Scientist: How does a binder grip a helical surface rich in leucine, methionine and aromatic rings while satisfying the polar groups scattered among them? That is the problem posed by this DUF2059 domain-containing protein from Roseimicrobium.

The target sequence is MKILKTTFLAAFILPAALLHAEPSAENLAAAKKLADTINLKEQMDAGFAAMMPMVDQLSQQLKLDAAGKAELVQLYKDWFEKDLDQAKMMGNIVTLYAETFTVQELDGLRDFYQTPLGKKALKVLPEIMQKGAQLGMDEAKTKEQALMTRLNAFIEKHKPKN

Our 81-residue starting minibinder is MKSSSSSLSSLTRRIRRNVVSFIAGFILFIGNFLIQDLHIAAALSGGGNKEHLRSLAPRLEKKTFDDADDIIDDFLDDEDD

Predicted starting complex, target first:
Amino acid sequence: MKILKTTFLAAFILPAALLHAEPSAENLAAAKKLADTINLKEQMDAGFAAMMPMVDQLSQQLKLDAAGKAELVQLYKDWFEKDLDQAKMMGNIVTLYAETFTVQELDGLRDFYQTPLGKKALKVLPEIMQKGAQLGMDEAKTKEQALMTRLNAFIEKHKPKN
Amino acid sequence: MKSSSSSLSSLTRRIRRNVVSFIAGFILFIGNFLIQDLHIAAALSGGGNKEHLRSLAPRLEKKTFDDADDIIDDFLDDEDD
């Protein structure tokens, strides 16, 4: 009987990130102060708001009237505010920062975001990120048929044979 | 010339693609924000800390990629219905 590779499972892909020791209480405290300084909740809200043009596109595809569009928008808001566990997401981000940065680096980031340039970055970054995502989506859309052509060929090659 | 079953299947696929793209975009927004902070911290650091922060960039990029890949995997599983 030949032995299969012990890396047959996907464990090789994630080893370093998952094997970190838990961050120190000092790292967690510094990461939490940074999250408070940047107002992580407001950044999440801005990220959600930046994606709303895709909901407008869906409304147009479904040919919704104004009342239907408002209902669709509220559907996404309810998902974001009620179904998505934002507290867990923010806690996971804080932990990731605490695992990634030293206390000194976290304090340095916090000091940066309190400068006039850092404050400007916090204000404009969601809009720049939204525009970047839209530019990426627009390019991806112009290349959608190219991807579908590749996927169709792949599917034909890997179809179960009769 | 038009089939309600075929039209409904096409509409459902476009809706699901729109939803997947919405979620993937939100995940990438979070990942890019974190990667930007890594680069800012590296720029604020000197010497050995700068090198250390640079060595962490592939790990954060990998996490962002893995999160996006999870969305793609969910998409492929739904296509197999």

Colleague: The binder's first helix supplies most of the contacts, with a few from its second. All structures and outcomes here are computed, and no affinity is measured. We compare each variant with the baseline, the best design so far.

Scientist: Do F22Y and F26K make this a better or a worse binder?

Colleague: Worse, by prediction, so both are dropped. Binder Phe22 sits among target Phe48, Met51, Val55, Tyr76 and Trp79, and binder Phe26 meets target Gly47 and Met89. The variant cannot be placed reliably. Burying a hydroxyl and a charge in such oily surroundings is probably costly, though their effects can't be separated.

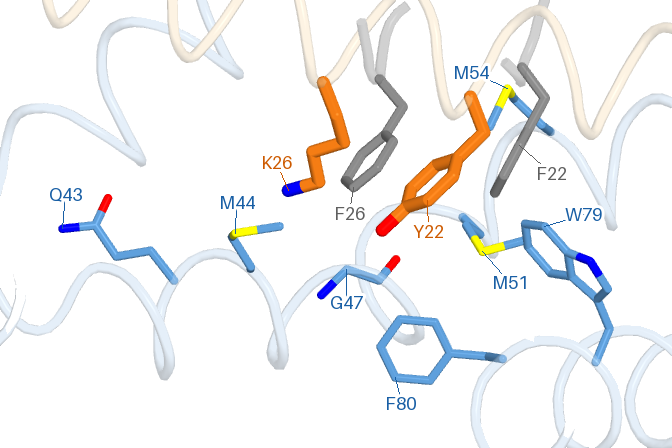
F22Y and F26K near target Met51, Trp79 and Phe80, with old side chains gray, new ones orange and target residues blue. Only one of the repeated predictions is pictured each time, with dashes for its possible hydrogen bonds; the text counts only contacts that most of the models share.

Scientist: Does D66T make the binder stick better?

Colleague: No, predicted binding stays roughly where it is, and we retain aspartate. The pose moves, but neither side chain at this second-helix position keeps hold of the target.

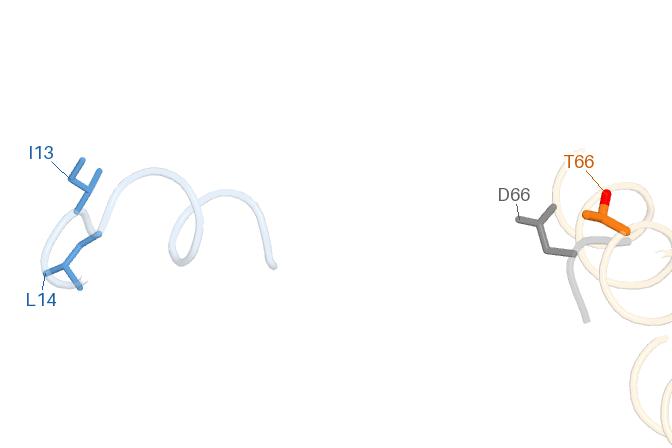
D66T with target Ile13 and Leu14.

Scientist: Give me a call on S21Y with F29W: keep, cut or indifferent?

Colleague: Keep; modelled binding improves, making this the baseline. Binder Tyr21 touches target Met54, as serine does. Trp29 retains phenylalanine's contacts with target Gly47 and Met129 and adds Ala46, Ala50 and Pro126. A broad ring plausibly suits the room left by those small residues. However, two swaps arrive together and the pose shifts, adding contacts near the target's N-terminus and breaking the salt bridge from binder Arg17 to target Glu144.

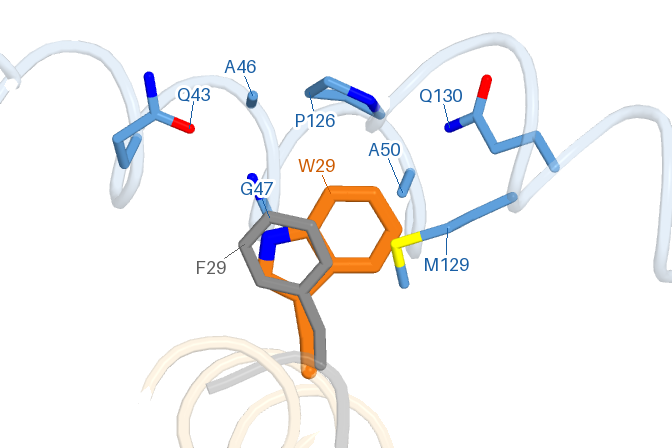
F29W with target Ala46, Gly47, Ala50, Pro126 and Met129.

Scientist: What is the effect on affinity of L11F, I15Y, L38V and L53Y?

Colleague: Predicted affinity decreases, and the baseline stands. Binder Leu11 and Ile15 lie against target Leu62 and Leu58, respectively, while binder Leu38 and Leu53 share target Phe101. With three new rings and a shorter side chain, no dependable pose emerges, so the cause is unclear.

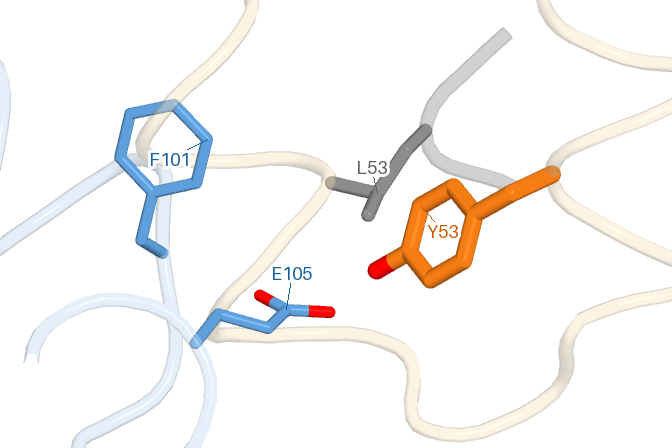
L53Y near target Phe101 and Glu105, with the variant laid onto the earlier design's pose.

Scientist: If the N18S variant were built, would it beat the baseline?

Colleague: Probably not; they are predicted to be even, so asparagine stays. Binder Asn18 hydrogen-bonds to target Tyr76 and the backbone of target Met54. Serine gives up both bonds but still touches target Leu58. Those bonds may do little more than replace ones made with water.

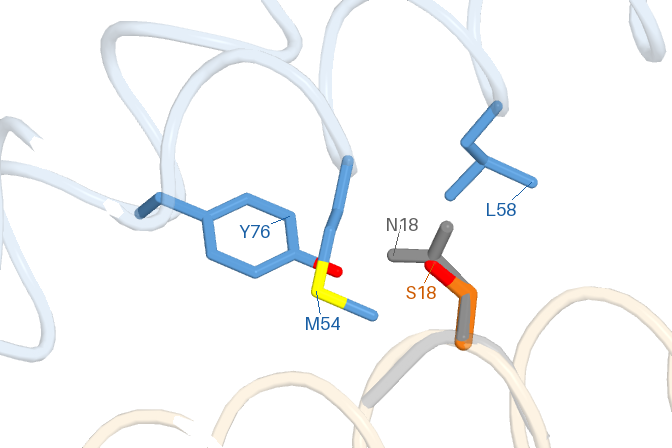
N18S with target Met54, Leu58 and Tyr76.

Scientist: Gain, loss or no change from H52R?

Colleague: A predicted gain, and it joins the baseline. Histidine at this second-helix position has no lasting partner, whereas arginine forms a salt bridge with target Glu105. Its reach and positive charge likely explain the benefit, despite a couple of contacts lapsing elsewhere.

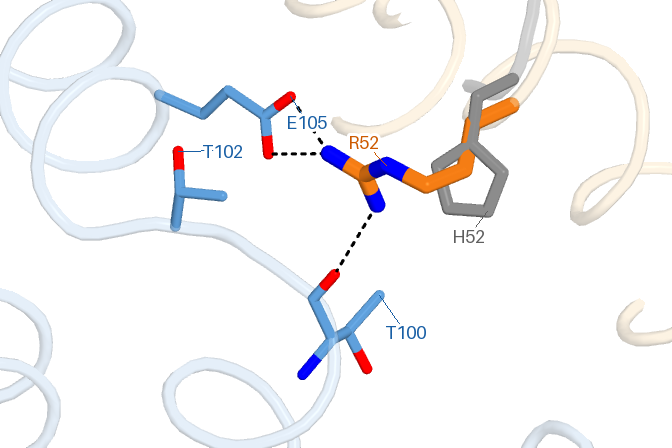
H52R with target Thr100, Thr102 and Glu105.

Scientist: Would F33I give a better or a worse binder?

Colleague: A better one in the model, so we carry it forward. Binder Phe33 rests against target Gln43, while isoleucine only grazes Gln43 and Tyr97. Elsewhere, binder Ile23 regains target Phe8. The local contacts don't explain the gain; perhaps less bulk lets the helix settle.

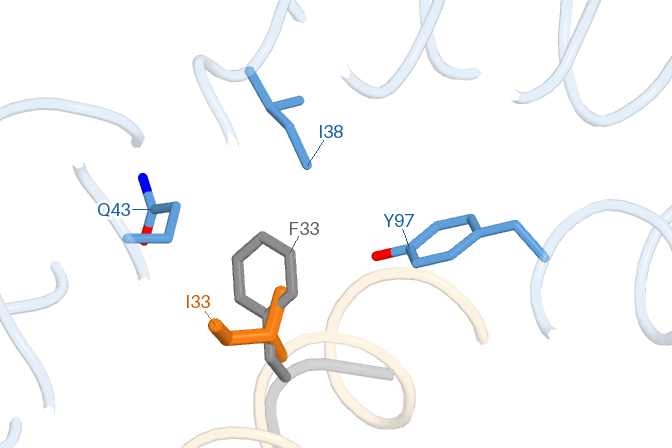
F33I with target Ile38, Gln43 and Tyr97.

Scientist: Do L11R, N18S, Q36R and P58K together tighten binding?

Colleague: Yes, predicted binding improves, and all four enter the baseline. Binder Arg11 keeps leucine's contact with target Leu62 and adds a hydrogen bond to its backbone. Arg36 hydrogen-bonds to target Tyr113, where glutamine only skims target Leu125 and Met129. Binder Ser18 again sheds asparagine's bonds, and binder position 58 stays out of the interface. The arginines are plausible contributors, offering long stems with hydrogen-bonding tips, but neither is tested alone.

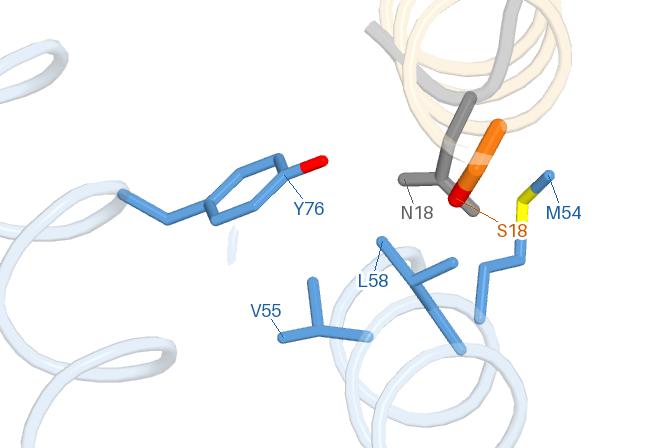
N18S with target Met54, Val55, Leu58 and Tyr76.

Scientist: Keep, cut or indifferent on F26W, D37L and D74Y?

Colleague: Cut; modelled binding worsens sharply, and the pose becomes uncertain. In the baseline, binder Phe26 is surrounded by target residues including Phe48, Phe80, Leu84 and Met89, so tryptophan may not fit. Binder Asp37 hydrogen-bonds to target Tyr97 and Tyr113, which a leucine side chain cannot do. The hydrogen bond from binder Asp74 to target Thr7 is also at risk. Any of these could matter.

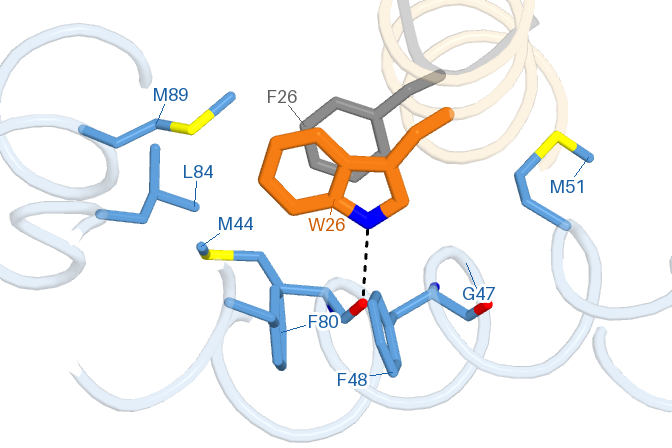
F26W with target Met44, Phe48, Phe80, Leu84 and Met89.

Scientist: How does S6P affect affinity?

Colleague: There is no discernible effect in the prediction, and serine stays. Neither residue engages the target. Proline disrupts helices, but is probably tolerated this close to the start of one.

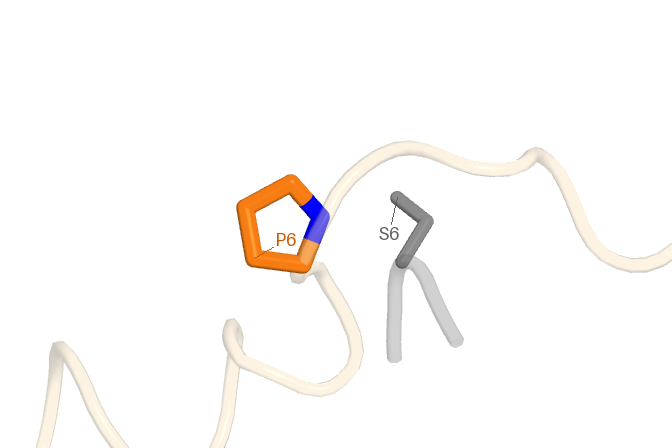
S6P, with the old binder laid onto the new pose and no target residue close enough to draw.

Scientist: Would a variant with R11Y, S18L, L34W and I40F beat the baseline?

Colleague: Probably not; it is predicted to fall far short and is dropped. Binder Tyr11 moves arginine's backbone hydrogen bond from target Leu62 to Gln61, and binder Leu18 reaches beyond target Leu58 to Gln57 and Gln61. Binder Trp34 keeps leucine's partners, target Leu96, Tyr97 and Phe101, and adds others, including a hydrogen bond to Thr100. Binder Phe40 trades target Leu109 for Leu125. These contacts don't explain the loss, though the added bulk may strain the fit.

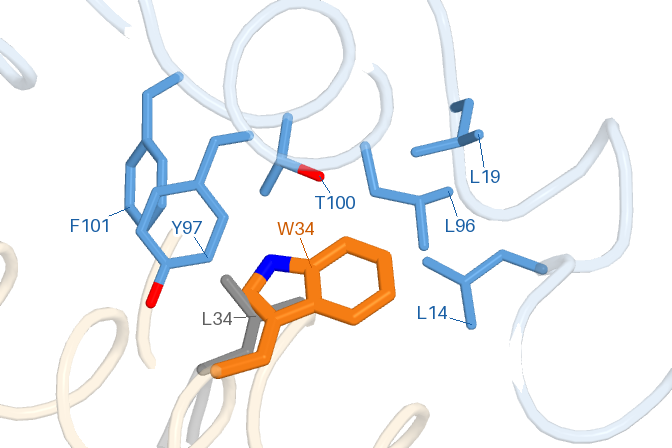
L34W with target Leu96, Tyr97, Thr100 and Phe101.

Scientist: Gain, loss or no change from I23M?

Colleague: No predicted change, so isoleucine stays. Methionine keeps the contact with target Phe8 and reaches Trp79, but binder Phe22 loses target Met52 and binder Ile30 loses target Met89. The changes may cancel.

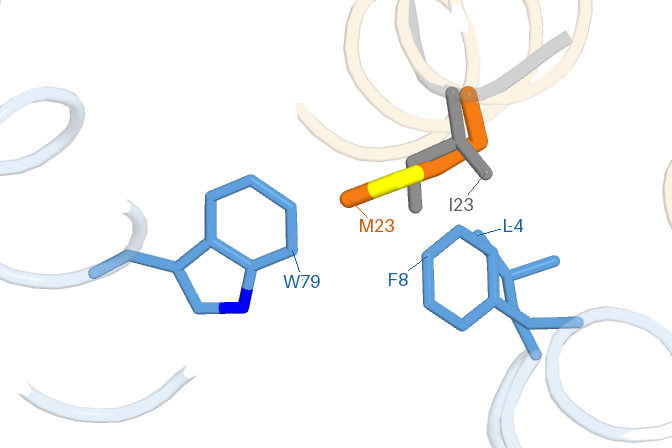
I23M with target Leu4, Phe8 and Trp79.

Scientist: Better or worse with R14L, L38A, K63E and I71V?

Colleague: Neither; predicted binding is comparable, and the baseline holds. Binder Leu14 meets target Gln61 more fully than arginine does, while binder Ala38 keeps target Phe101 but loses Thr100. On the binder's second helix, Glu63 gives up lysine's contacts with target Leu14 and Pro15, and Val71 loses target Thr7. These contacts seem dispensable, at least in this combination.

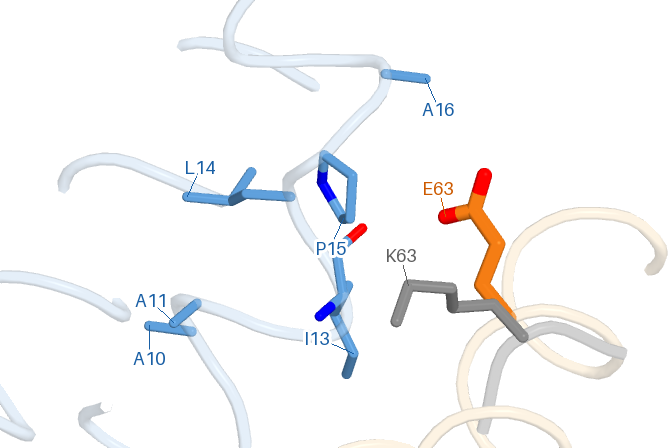
K63E with target Ile13, Leu14 and Pro15.

Scientist: Do R36I, I40L and L44G make it stick better?

Colleague: No, modelled binding is much worse, so none is kept. Binder Ile36 cannot make arginine's hydrogen bond to target Tyr113. Binder Leu40 keeps isoleucine's partners, target Leu109, Phe112 and Tyr113, while binder Gly44 loses leucine's light touch on that patch. Contacts fade farther along the helix too. The missing bond and glycine's tendency to loosen helices are both plausible causes.

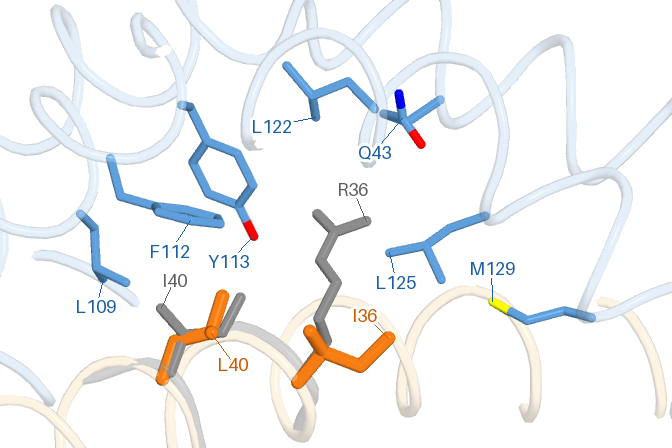
I40L and R36I with target Leu109, Phe112, Tyr113 and Met129.

Scientist: What is your call on I23V, I30S, D37W and I40F?

Colleague: Cut; predicted binding falls steeply, with no trustworthy pose. Valine shortens the binder side chain facing target Phe8, and serine puts a hydroxyl where binder Ile30 meets target Phe12, Met44 and Met89. Tryptophan removes the carboxylate that bonds to target Tyr97 and Tyr113, and binder Phe40 adds bulk nearby. Both variants replacing binder Asp37 fare badly, which suggests it matters without isolating it.

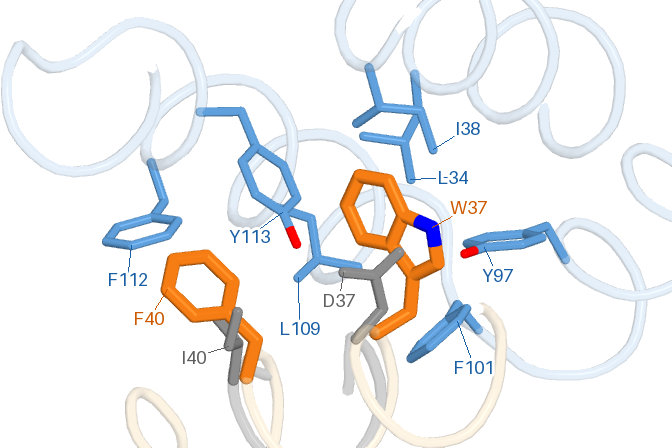
D37W and I40F near target Tyr97, Leu109, Phe112 and Tyr113, with the variant laid onto the earlier design's pose.

Scientist: What does A41L do to affinity?

Colleague: Computed affinity decreases, so alanine stays. Binder Ala41 nestles against target Phe101 and Leu109. Leucine keeps both and reaches target Glu105, while binder Leu53 loses that glutamate. The space probably suits only a small side chain.

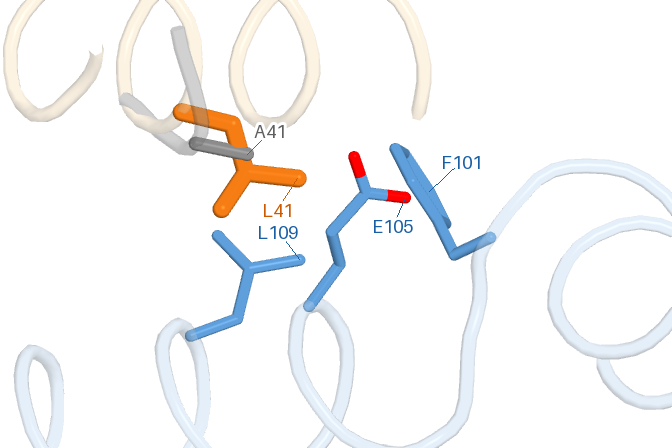
A41L with target Phe101, Glu105 and Leu109.

Scientist: Would L38Y with A41Y beat the baseline?

Colleague: Probably not; the prediction puts it far behind, and both are dropped. Binder Tyr38 keeps target Phe101 but loses Thr100. Binder Tyr41 gains a hydrogen bond to target Glu105 but loses Phe101, and binder Ile15, Ile23 and Ile30 each lose a partner. That fits crowding at binder position 41, though Tyr38 may share the blame.

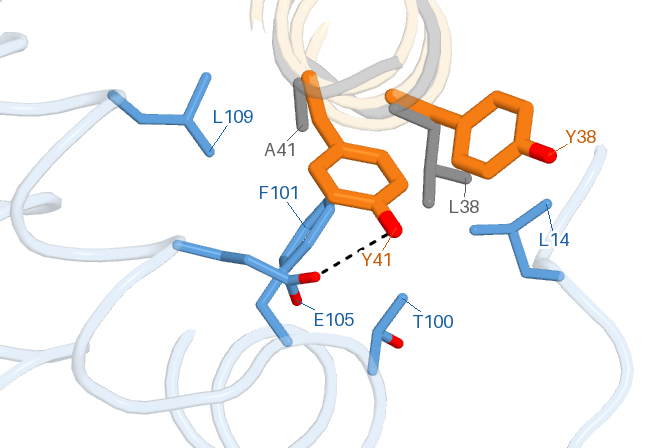
A41Y and L38Y with target Thr100, Phe101, Glu105 and Leu109.

Scientist: Gain, loss or no change from I15V, V19A and L34V?

Colleague: A predicted gain, giving a new baseline. Binder Val15 keeps target Leu58 and Leu62, and binder Ala19, like valine, just brushes target Tyr76. Binder Val34 keeps target Leu96 and Tyr97 but releases Phe101. Meanwhile, binder Phe26 gains target Met44 and binder Ile33 gains target Leu40. Trimming may let the helix seat better, though no single swap can be credited.

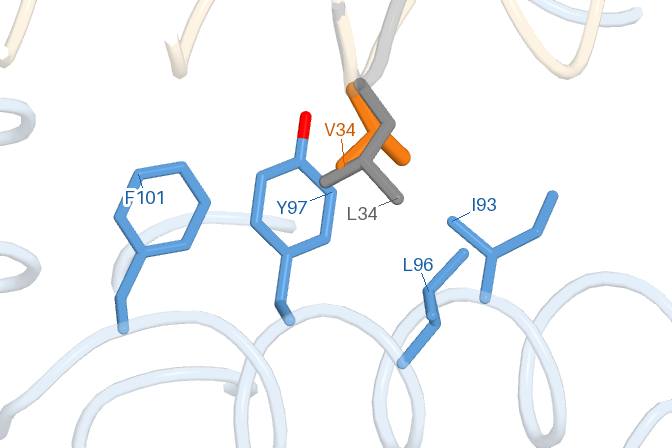
L34V with target Ile93, Leu96, Tyr97 and Phe101.

Scientist: Which design is best overall?

Colleague: That last variant, which has a confidently modelled interface and is predicted to bind far better than the starting design.

Its sequence is MKSSSSSLSSRTRRVRRSAVYFIAGFILWIGNIVIRDLHIAAALSGGGNKERLRSLAKRLEKKTFDDADDIIDDFLDDEDD

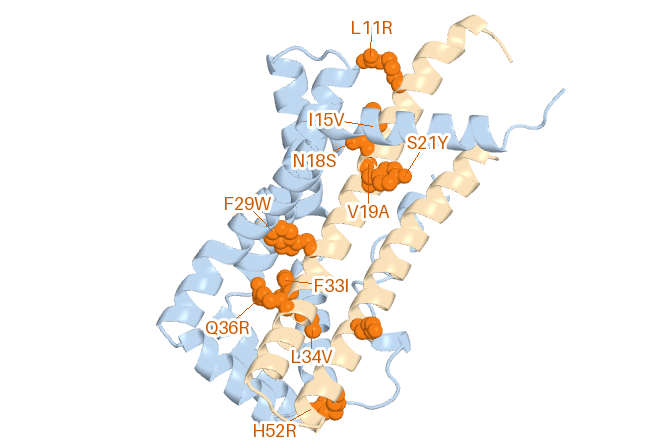
The final complex, with the target pale blue, the binder pale orange and side chains that differ from the start as orange spheres.

Scientist: So what does this target want from a binder?

Colleague: The predictions favor a long helix with a hydrophobic center. Binder Phe22 and Phe26 sit among the target's aromatics and methionines, Trp29 spreads over target Ala46, Gly47 and Ala50, and binder Ile30 meets target Met44 and Ile93. Around that center, modest aliphatic side chains do well: binder Val15, Ile33, Val34 and Ile40, with little Ala41 against target Phe101 and Leu109.

The favored polar residues have definite partners. Binder Asp37 bonds to target Tyr97 and Tyr113, and binder Arg11, Arg36 and Arg52 reach the target's Leu62 backbone, Tyr113 and Glu105, respectively. The evidence is most direct for Arg52, Ile33 and Ala41, whose positions are each tested alone.

The predictions argue against enlarging binder position 41 and, less directly, against polar groups in the oily center, replacing Asp37, or large rings at binder positions 34, 38 and 40. On this surface, extra contacts alone are no reason to expect tighter binding.